Fitting a nanobody to ribosomal protein L14

A binder for this site on eukaryotic ribosomal protein L14 faced two chemical problems at once. It had to cover a nonpolar patch on the target's strands while tolerating the positively charged lysines and arginines around it. All the structures and binding effects described here were computed rather than measured.

The target sequence was MIFVRSFFEVADNTGATGAKCIKVVRKRTQSNFCVGDFLIVAIQTAKPRKKVKKGEVRQAVLIRQKKKIVRPDGFILCFSNNSIVLINKQKNPLGTRIKGPVAQELRKNKYMKVISMAQAVI

The starting nanobody sequence was QVQLVESGGGLVRPGGSLRLSCAASGSISSIDILGWYRQAPGKQRELVARIYRDGRIEYADSVKGRFTISRDNAKNAVYLQMNSLKPEDTAVYYCNAPILREGLDQYWGQGTQVTVSS

Here is the predicted structure of the unmutated complex.
């Protein structure tokens, strides 16, 4: 498990605000992550009196990335932050809202309930 | 299945030391993440220290410099050396192992009582 130590903004309303990547769950041992990746994260910062607490280990999916996304038509997209939403064991969102847009590449990974919660898909 | 067994708790005077041990049993050949949490009466459970298989370590601010976490990968065991104990360290201490199978399963020990009082 060699892994990723990147910091993520948490974009849902679970109470968590920031998290660190513990593991990127996929077959290849790449150090980079991309939208739609399933992550194991440690919550680094959280709001008080909310369901998710600092220090918890949770499952997450990446919804926005800083690294360029190059689309087949030549369009290039990148976000200002790497952002995640927290998911349960069944890969459903823990929260009820997502702040900001999600990249449409998320559709490839079948996180449709996460997409349905987004304010915009770009 | 995974079972976690803590040991080493007890009563100690302020300034004293204790060493907690947690051994995993069952069919786990490697655990990526092992940690210690504690829960004082009337308070929420909080992270004390976490150690990863690659050697990364995290401590709560309240225990930095006093507690040392370590692990023995061959035995799938984690240890917490607690020095310079204070009354506010009094709590039940739990061993934790989040393990990824199809989803992330959380495994917890039964807890061991640590009491720091004169």
């Amino acid at each position: 498990m060699i892994f990723v130590r990147s910091f993520f903004e948490v974009a849902d309303n679970t109470g968590a605000t920031g998290a660190k990547c513990i593991k990127v769950v996929r077959k290849r041992t790449q150090s980079n992550f991309c939208v739609g990746d399933f992550l194991i994260v440690a919550i680094q910062t959280a709001k008080p009196r909310k369901k998710v607490k600092k220090g918890e280990v949770r499952q997450a999916v990446l919804i926005r990335q800083k690294k360029k996304i190059v689309r087949p038509d030549g369009f290039i997209l990148c976000f200002s932050n790497n952002s995640i939403v927290l998911i349960n064991k069944q890969k459903n969102p823990l929260g009820t809202r997502i702040k900001g847009p999600v990249a449409q590449e998320l559709r490839k990974n079948k996180y449709m309930k996460v997409i349905s919660m987004a304010q915009a898909v770009i | 299945q995974v079972q976690l067994v803590e040991s080493g708790g007890g009563l100690v005077r302020p300034g004293g030391s204790l060493r907690l041990s947690c051994a995993a049993s069952g069919s786990i050949s490697s655990i990526d993440i092992l940690g210690w949490y504690r829960q004082a009466p009337g308070k929420q459970r909080e992270l004390v220290a976490r150690i990863y298989r690659d050697g990364r370590i995290e401590y709560a601010d309240s225990v930095k410099g006093r507690f040392t976490i370590s692990r023995d990968n061959a035995k799938n065991a984690v240890y917490l050396q607690m020095n310079s104990l204070k009354p506010e360290d009094t709590a039940v201490y739990y061993c934790n192992a989040p393990i990824l199978r199809e989803g992330l399963d959380q495994y917890w020990g039964q807890g061991t009582q640590v009491t720091v009082s004169s």

Numbering runs sequentially along each chain, not by an antibody scheme. Mutations were always in the nanobody, and each candidate was built on and compared with the parent sequence, the best design up to that point.

Ile33Trp, in the CDR1 loop, was predicted to bind more loosely than the parent sequence. The isoleucine had rested on target Ile22, and tryptophan reached target Ile40 and Val57 as well. The extra contact did not help, perhaps because the large ring fitted awkwardly.

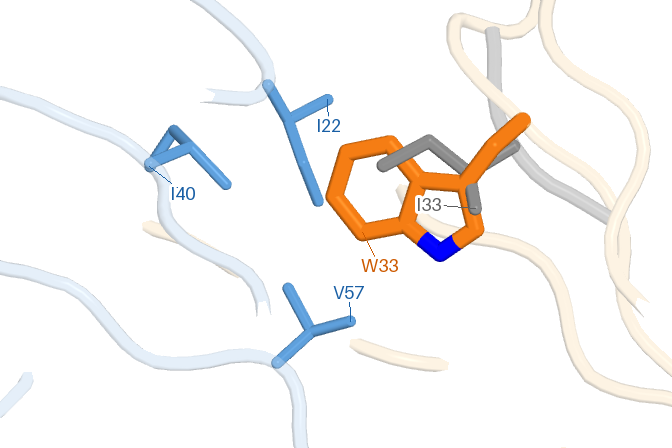
Ile33Trp beside target Ile22, Ile40 and Val57, with the old side chain gray, the new one orange and target residues blue. Throughout, dashed lines are the polar contacts of just the one model drawn; the text counts only contacts that most of the models share.

Carrying Leu104Gly in CDR3, the modelled complex appeared less stable. Leucine had lain against target Ile40, Val57, Arg58 and Gln59, with a backbone hydrogen bond to Gln59. Glycine only grazed target Gln59 and Lys89, and new contacts elsewhere in the loop apparently could not replace the lost packing.

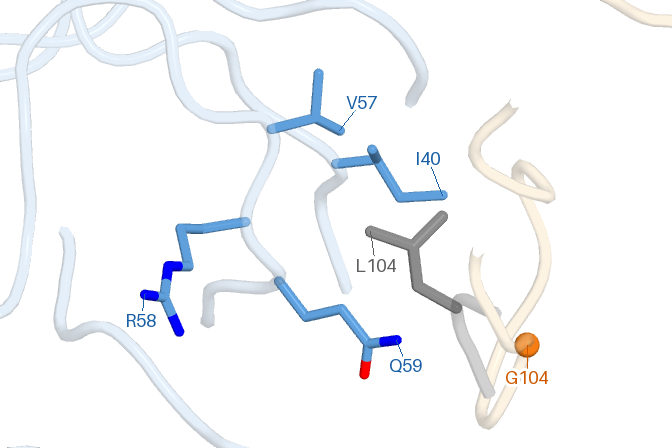
Leu104Gly with target Ile40, Val57, Arg58 and Gln59.

As for Asp105Asn, predicted binding stayed about where it was. A salt bridge to target Lys89 became a hydrogen bond, suggesting that a neutral polar partner could serve this lysine. The parent sequence kept its aspartate.

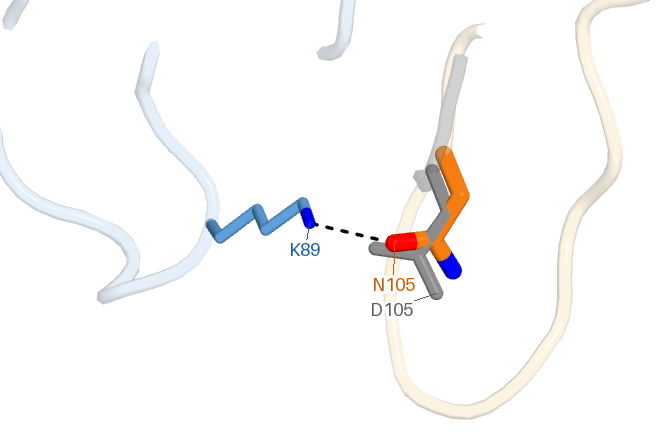
Asp105Asn with target Lys89.

Leu104Tyr was computed to be far looser. The candidate had no reliable binding pose, so its contacts could not be read. A long, rigid aromatic side chain may not have fitted the space that leucine filled.

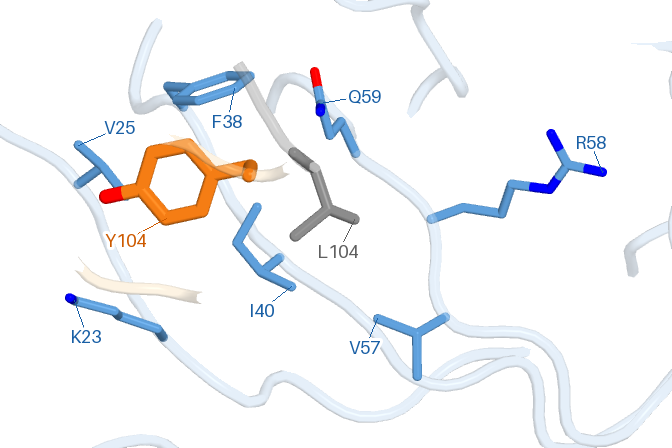
Leu104Tyr with target Lys23, Val25, Phe38, Ile40, Val57, Arg58 and Gln59.

With Ile33Gln, the predicted complex appeared less stable. Glutamine merely brushed target Ile22 and Val57, and nanobody Leu47 lost its contact with target Gly55. Taken with the tryptophan result, this suggested that position 33 suited a compact nonpolar side chain.

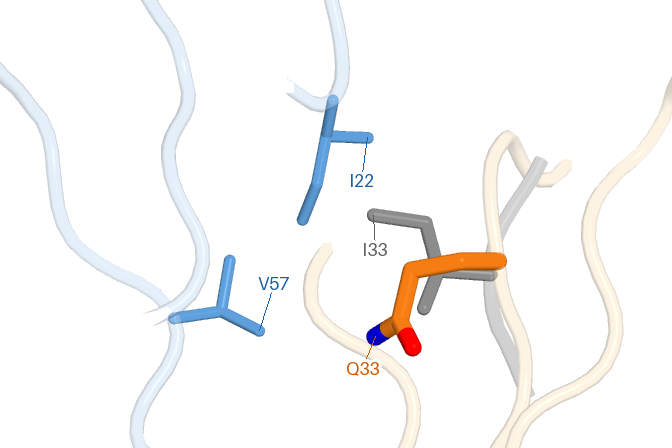
Ile33Gln with target Ile22 and Val57.

For Arg50Leu, in CDR2, predicted binding got much worse, and no convincing pose emerged. Arginine had donated a hydrogen bond to the backbone of target Gly55. A leucine side chain cannot do that, so the mutation probably removed an important anchor.

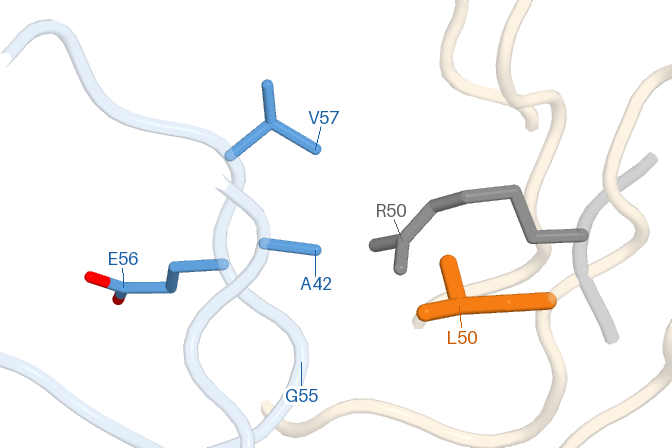
Arg50Leu with target Ala42, Gly55, Glu56 and Val57.

Leu104Ile came out looser in the prediction. Isoleucine kept the same target partners and the backbone hydrogen bond, although nanobody Leu100 lost touch with target Val25. Branching closer to the backbone may have disturbed the loop even with size and hydrophobicity conserved.

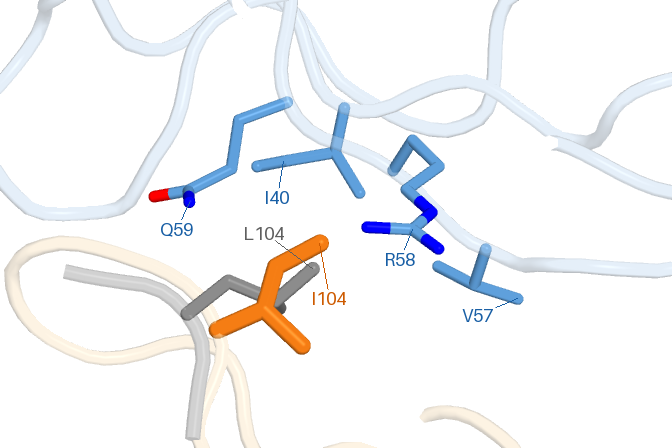
Leu104Ile with target Ile40, Val57, Arg58 and Gln59.

Carrying Gly103Thr, the modelled complex appeared about as stable as that of the parent sequence. Glycine had scarcely reached target Gln59 and Lys89, whereas threonine leaned on Lys89. Nanobody Arg56 meanwhile stopped packing against target Arg5. The mutation was not kept.

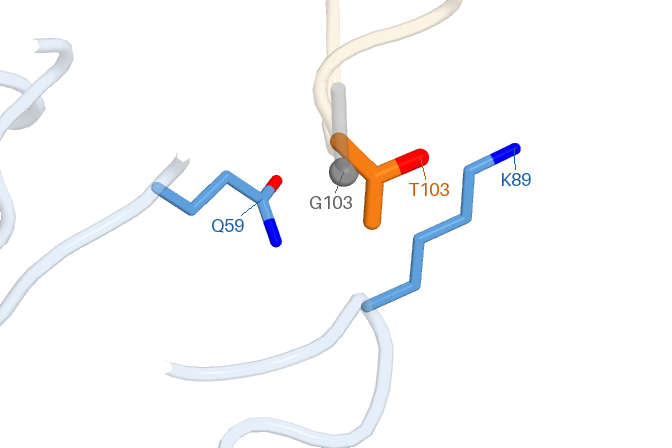
Gly103Thr with target Gln59 and Lys89.

When it came to Gly103Lys/Leu104Ile, predicted binding fell sharply, leaving no dependable pose. Leu104Ile alone had cost less, so the lysine probably added to the damage, perhaps by bringing positive charge near target Lys89.

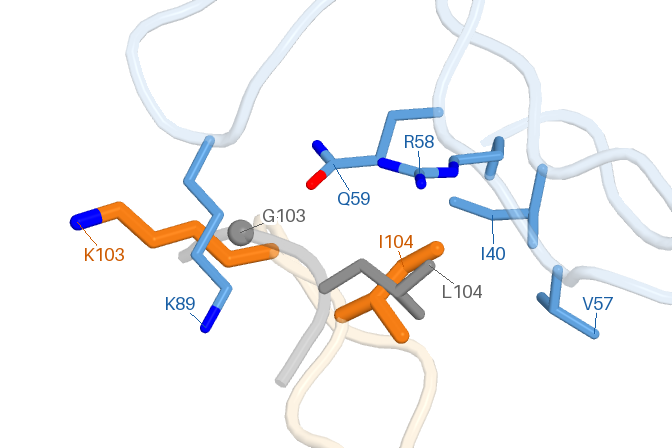
Gly103Lys/Leu104Ile with target Ile40, Val57, Arg58, Gln59 and Lys89.

Leu100Thr was predicted to be roughly indistinguishable from the parent sequence. Leucine had covered target Val25, Phe38 and Ile40. Threonine kept only Ile40 but gained a backbone hydrogen bond to target Lys23, which may have offset the lost packing. Leucine stayed.

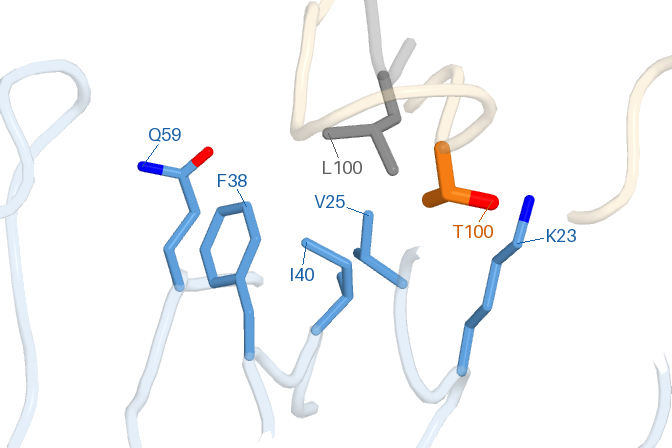
Leu100Thr with target Lys23, Val25, Phe38, Ile40 and Gln59.

With Ile28Thr/Ile57Arg, in CDR1 and CDR2, the computed complex appeared more stable, and this candidate became the parent sequence. Neither position touched the target steadily before or after, so direct contacts did not explain the gain, and neither mutation could be credited alone. Elsewhere, nanobody Leu100 shifted from target Val25 to Ile22 and made a backbone hydrogen bond to Lys23. Nanobody Glu102 settled against target Phe38, while nanobody Asp32 lost its salt bridge to target Lys23.

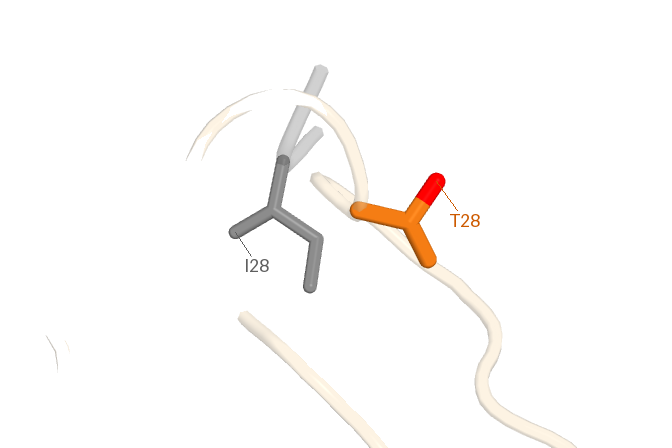
Ile28Thr, with no target residue near enough to be drawn.

As for Glu102Asp, predicted binding got worse. Glutamate had packed against target Phe38 and Lys91 and formed a salt bridge with that lysine. Aspartate made no lasting contact, probably because it carried the same charge on a side chain one carbon too short.

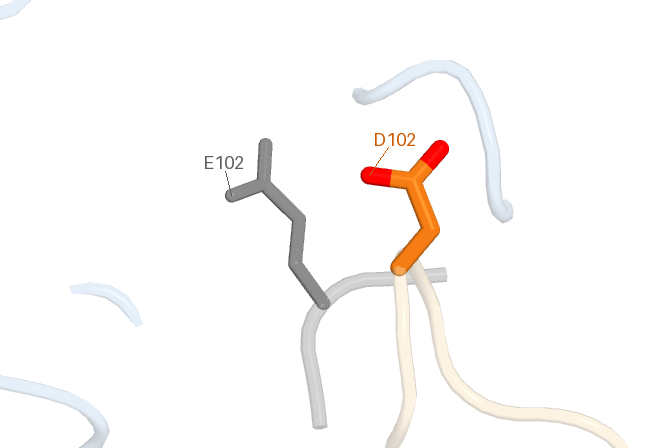
Glu102Asp, with the old nanobody overlaid on the new pose and no target residue in range.

Leu34Thr, in CDR1, was computed to be looser. Neither residue contacted the target steadily, yet nanobody Leu100 lost target Ile22 and Lys23, and nanobody Glu102 left target Phe38. The effect was presumably indirect, perhaps through the packing that supported the loops.

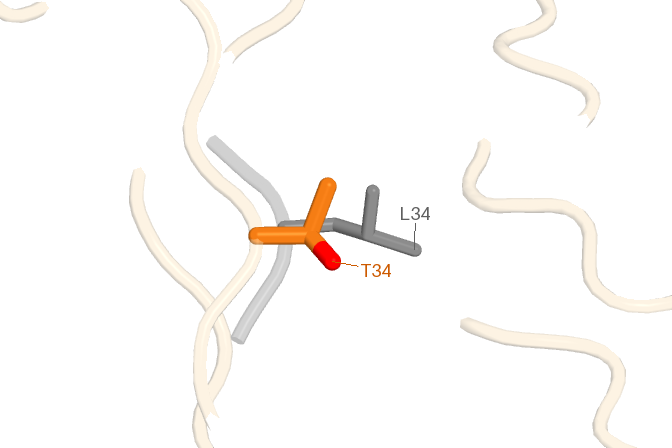
Leu34Thr, with no target residue close enough to show.

Carrying Glu102Asp/Asp105Lys, the modelled complex appeared far less stable. The salt bridges to target Lys91 and Lys89 both disappeared, and the new lysine found no steady partner. The loss exceeded that from Glu102Asp alone, consistent with repulsion between nanobody Lys105 and target Lys89.

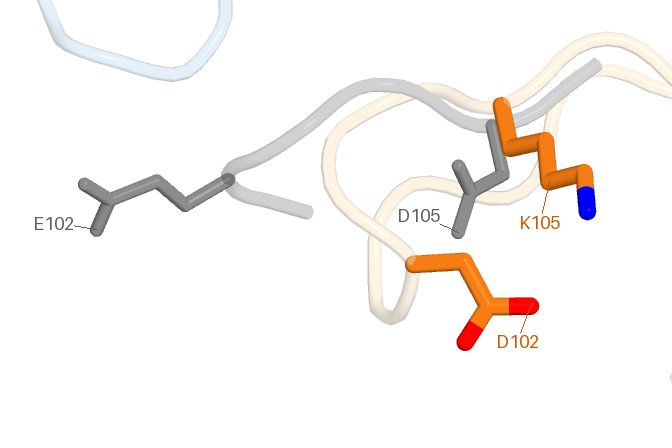
Glu102Asp/Asp105Lys, with the old nanobody overlaid on the new pose and no target residue near enough to draw.

For Tyr52Phe/Gly103Asn, predicted binding declined. Phenylalanine packed against target Ile22, which tyrosine had only skimmed. Asparagine hydrogen-bonded to target Lys91 and the backbone of Lys89, but glycine's backbone bond to target Gln59 was gone. Nanobody Leu100 and Glu102 also lost contacts, and the two mutations' effects could not be separated.

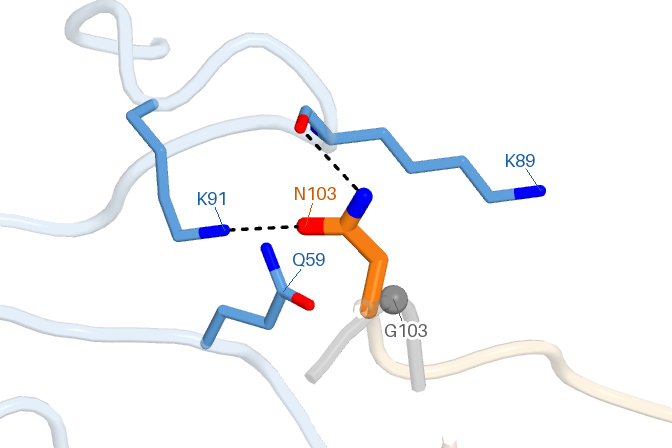
Gly103Asn with target Gln59, Lys89 and Lys91.

Gly103Ala was predicted to be looser. Alanine touched target Lys89, while the backbone bond to target Gln59 passed from nanobody position 103 to Leu104, and nanobody Leu100 and Glu102 shifted again. Threonine had been tolerated here earlier, so any need for glycine probably belonged to the newer loop arrangement.

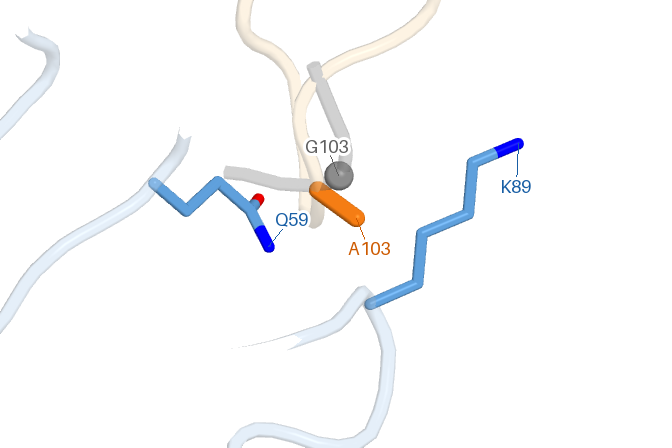
Gly103Ala with target Gln59 and Lys89.

With Glu102Tyr, the computed complex appeared less stable. Tyrosine kept neither the salt bridge to target Lys91 nor the packing on target Phe38, and had no steady contact. Together with the aspartate result, this suggested that the position needed both reach and negative charge.

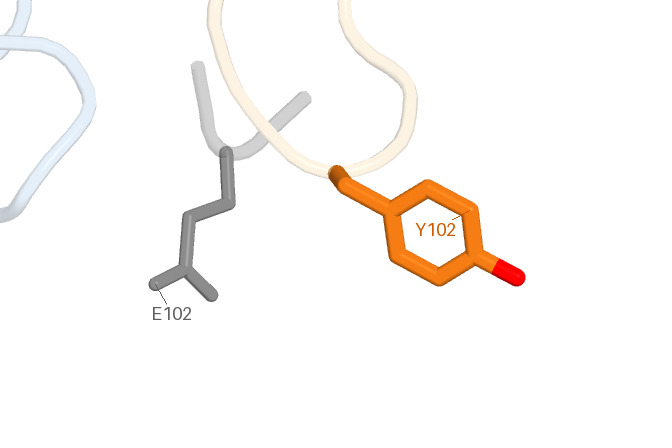
Glu102Tyr, with the old nanobody overlaid on the new pose and no target residue in range.

When it came to Arg56Lys, in CDR2, predicted binding got better, and the candidate became the parent sequence. Arginine had held its positive charge close to target Arg5, whereas lysine packed against that residue. Nanobody Asp54 gained a salt bridge to target Arg5, and nanobody Asp32 and Asp54 both reached target Phe3. Lysine is also positive, so the benefit probably came from placing the charge better.

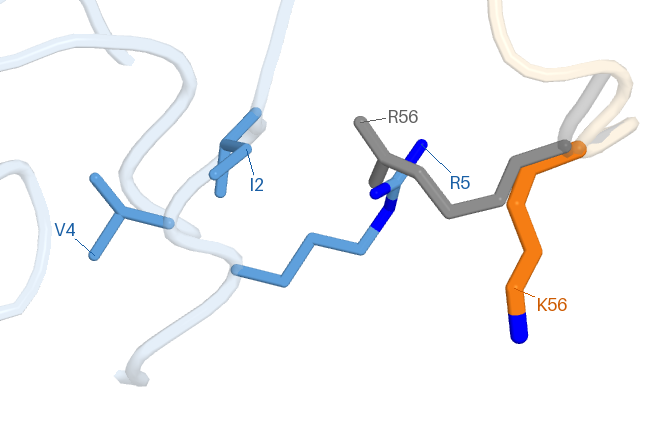
Arg56Lys with target Ile2, Val4 and Arg5.

Tyr52Asp/Leu104Met was computed to be far looser and gave no trustworthy pose. Tyrosine had by then been resting on target Phe3, and leucine on target Ile40, Val57, Arg58 and Gln59. Losing the aromatic ring, reshaping position 104, or both could have been responsible.

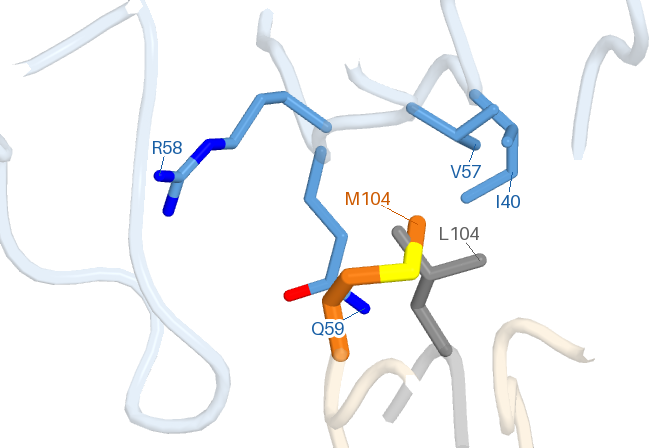
Leu104Met with target Ile40, Val57, Arg58 and Gln59.

The best design overall carried Ile28Thr/Arg56Lys/Ile57Arg. It was predicted to bind far better than the starting nanobody, with moderate confidence in the modelled interface.

Its sequence was QVQLVESGGGLVRPGGSLRLSCAASGSTSSIDILGWYRQAPGKQRELVARIYRDGKREYADSVKGRFTISRDNAKNAVYLQMNSLKPEDTAVYYCNAPILREGLDQYWGQGTQVTVSS

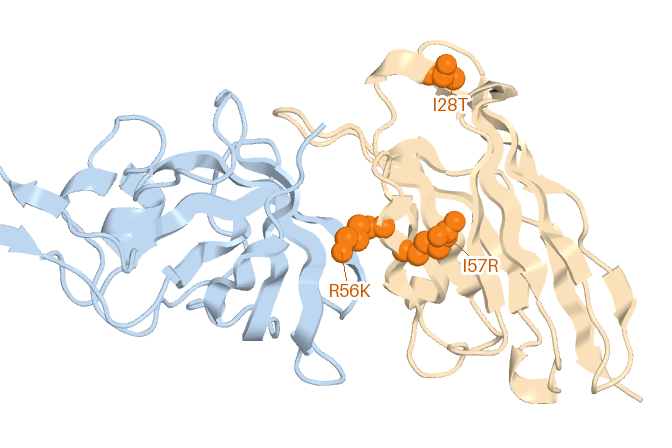
The final complex, with the target pale blue, the nanobody pale orange and side chains differing from the start as orange spheres.

At the nonpolar center, the predictions favored nanobody Leu104 against target Ile40 and Val57, and nanobody Ile33 against target Ile22. Position 100 accepted leucine or, in the starting design, threonine. Nanobody Arg50 was favored as a hydrogen bond donor to the backbone of target Gly55.

Around the positive rim, they favored a long acidic side chain, nanobody Glu102, reaching target Lys91 and Arg26, and an acidic or neutral polar residue at 105 facing target Lys89. Near target Arg5, they preferred lysine to arginine at nanobody position 56, alongside Asp54. They also favored keeping nanobody Gly103 and Leu34 in the improved design, and the Thr28/Arg57 pair despite its lack of steady target contact.

The predictions argued against bulky or polar replacements at nanobody position 33, reshaping Leu104, shortening Glu102 and, more tentatively, adding positive charge near target Lys89. Fit and charge placement appeared to matter more to this target than simply touching more of it.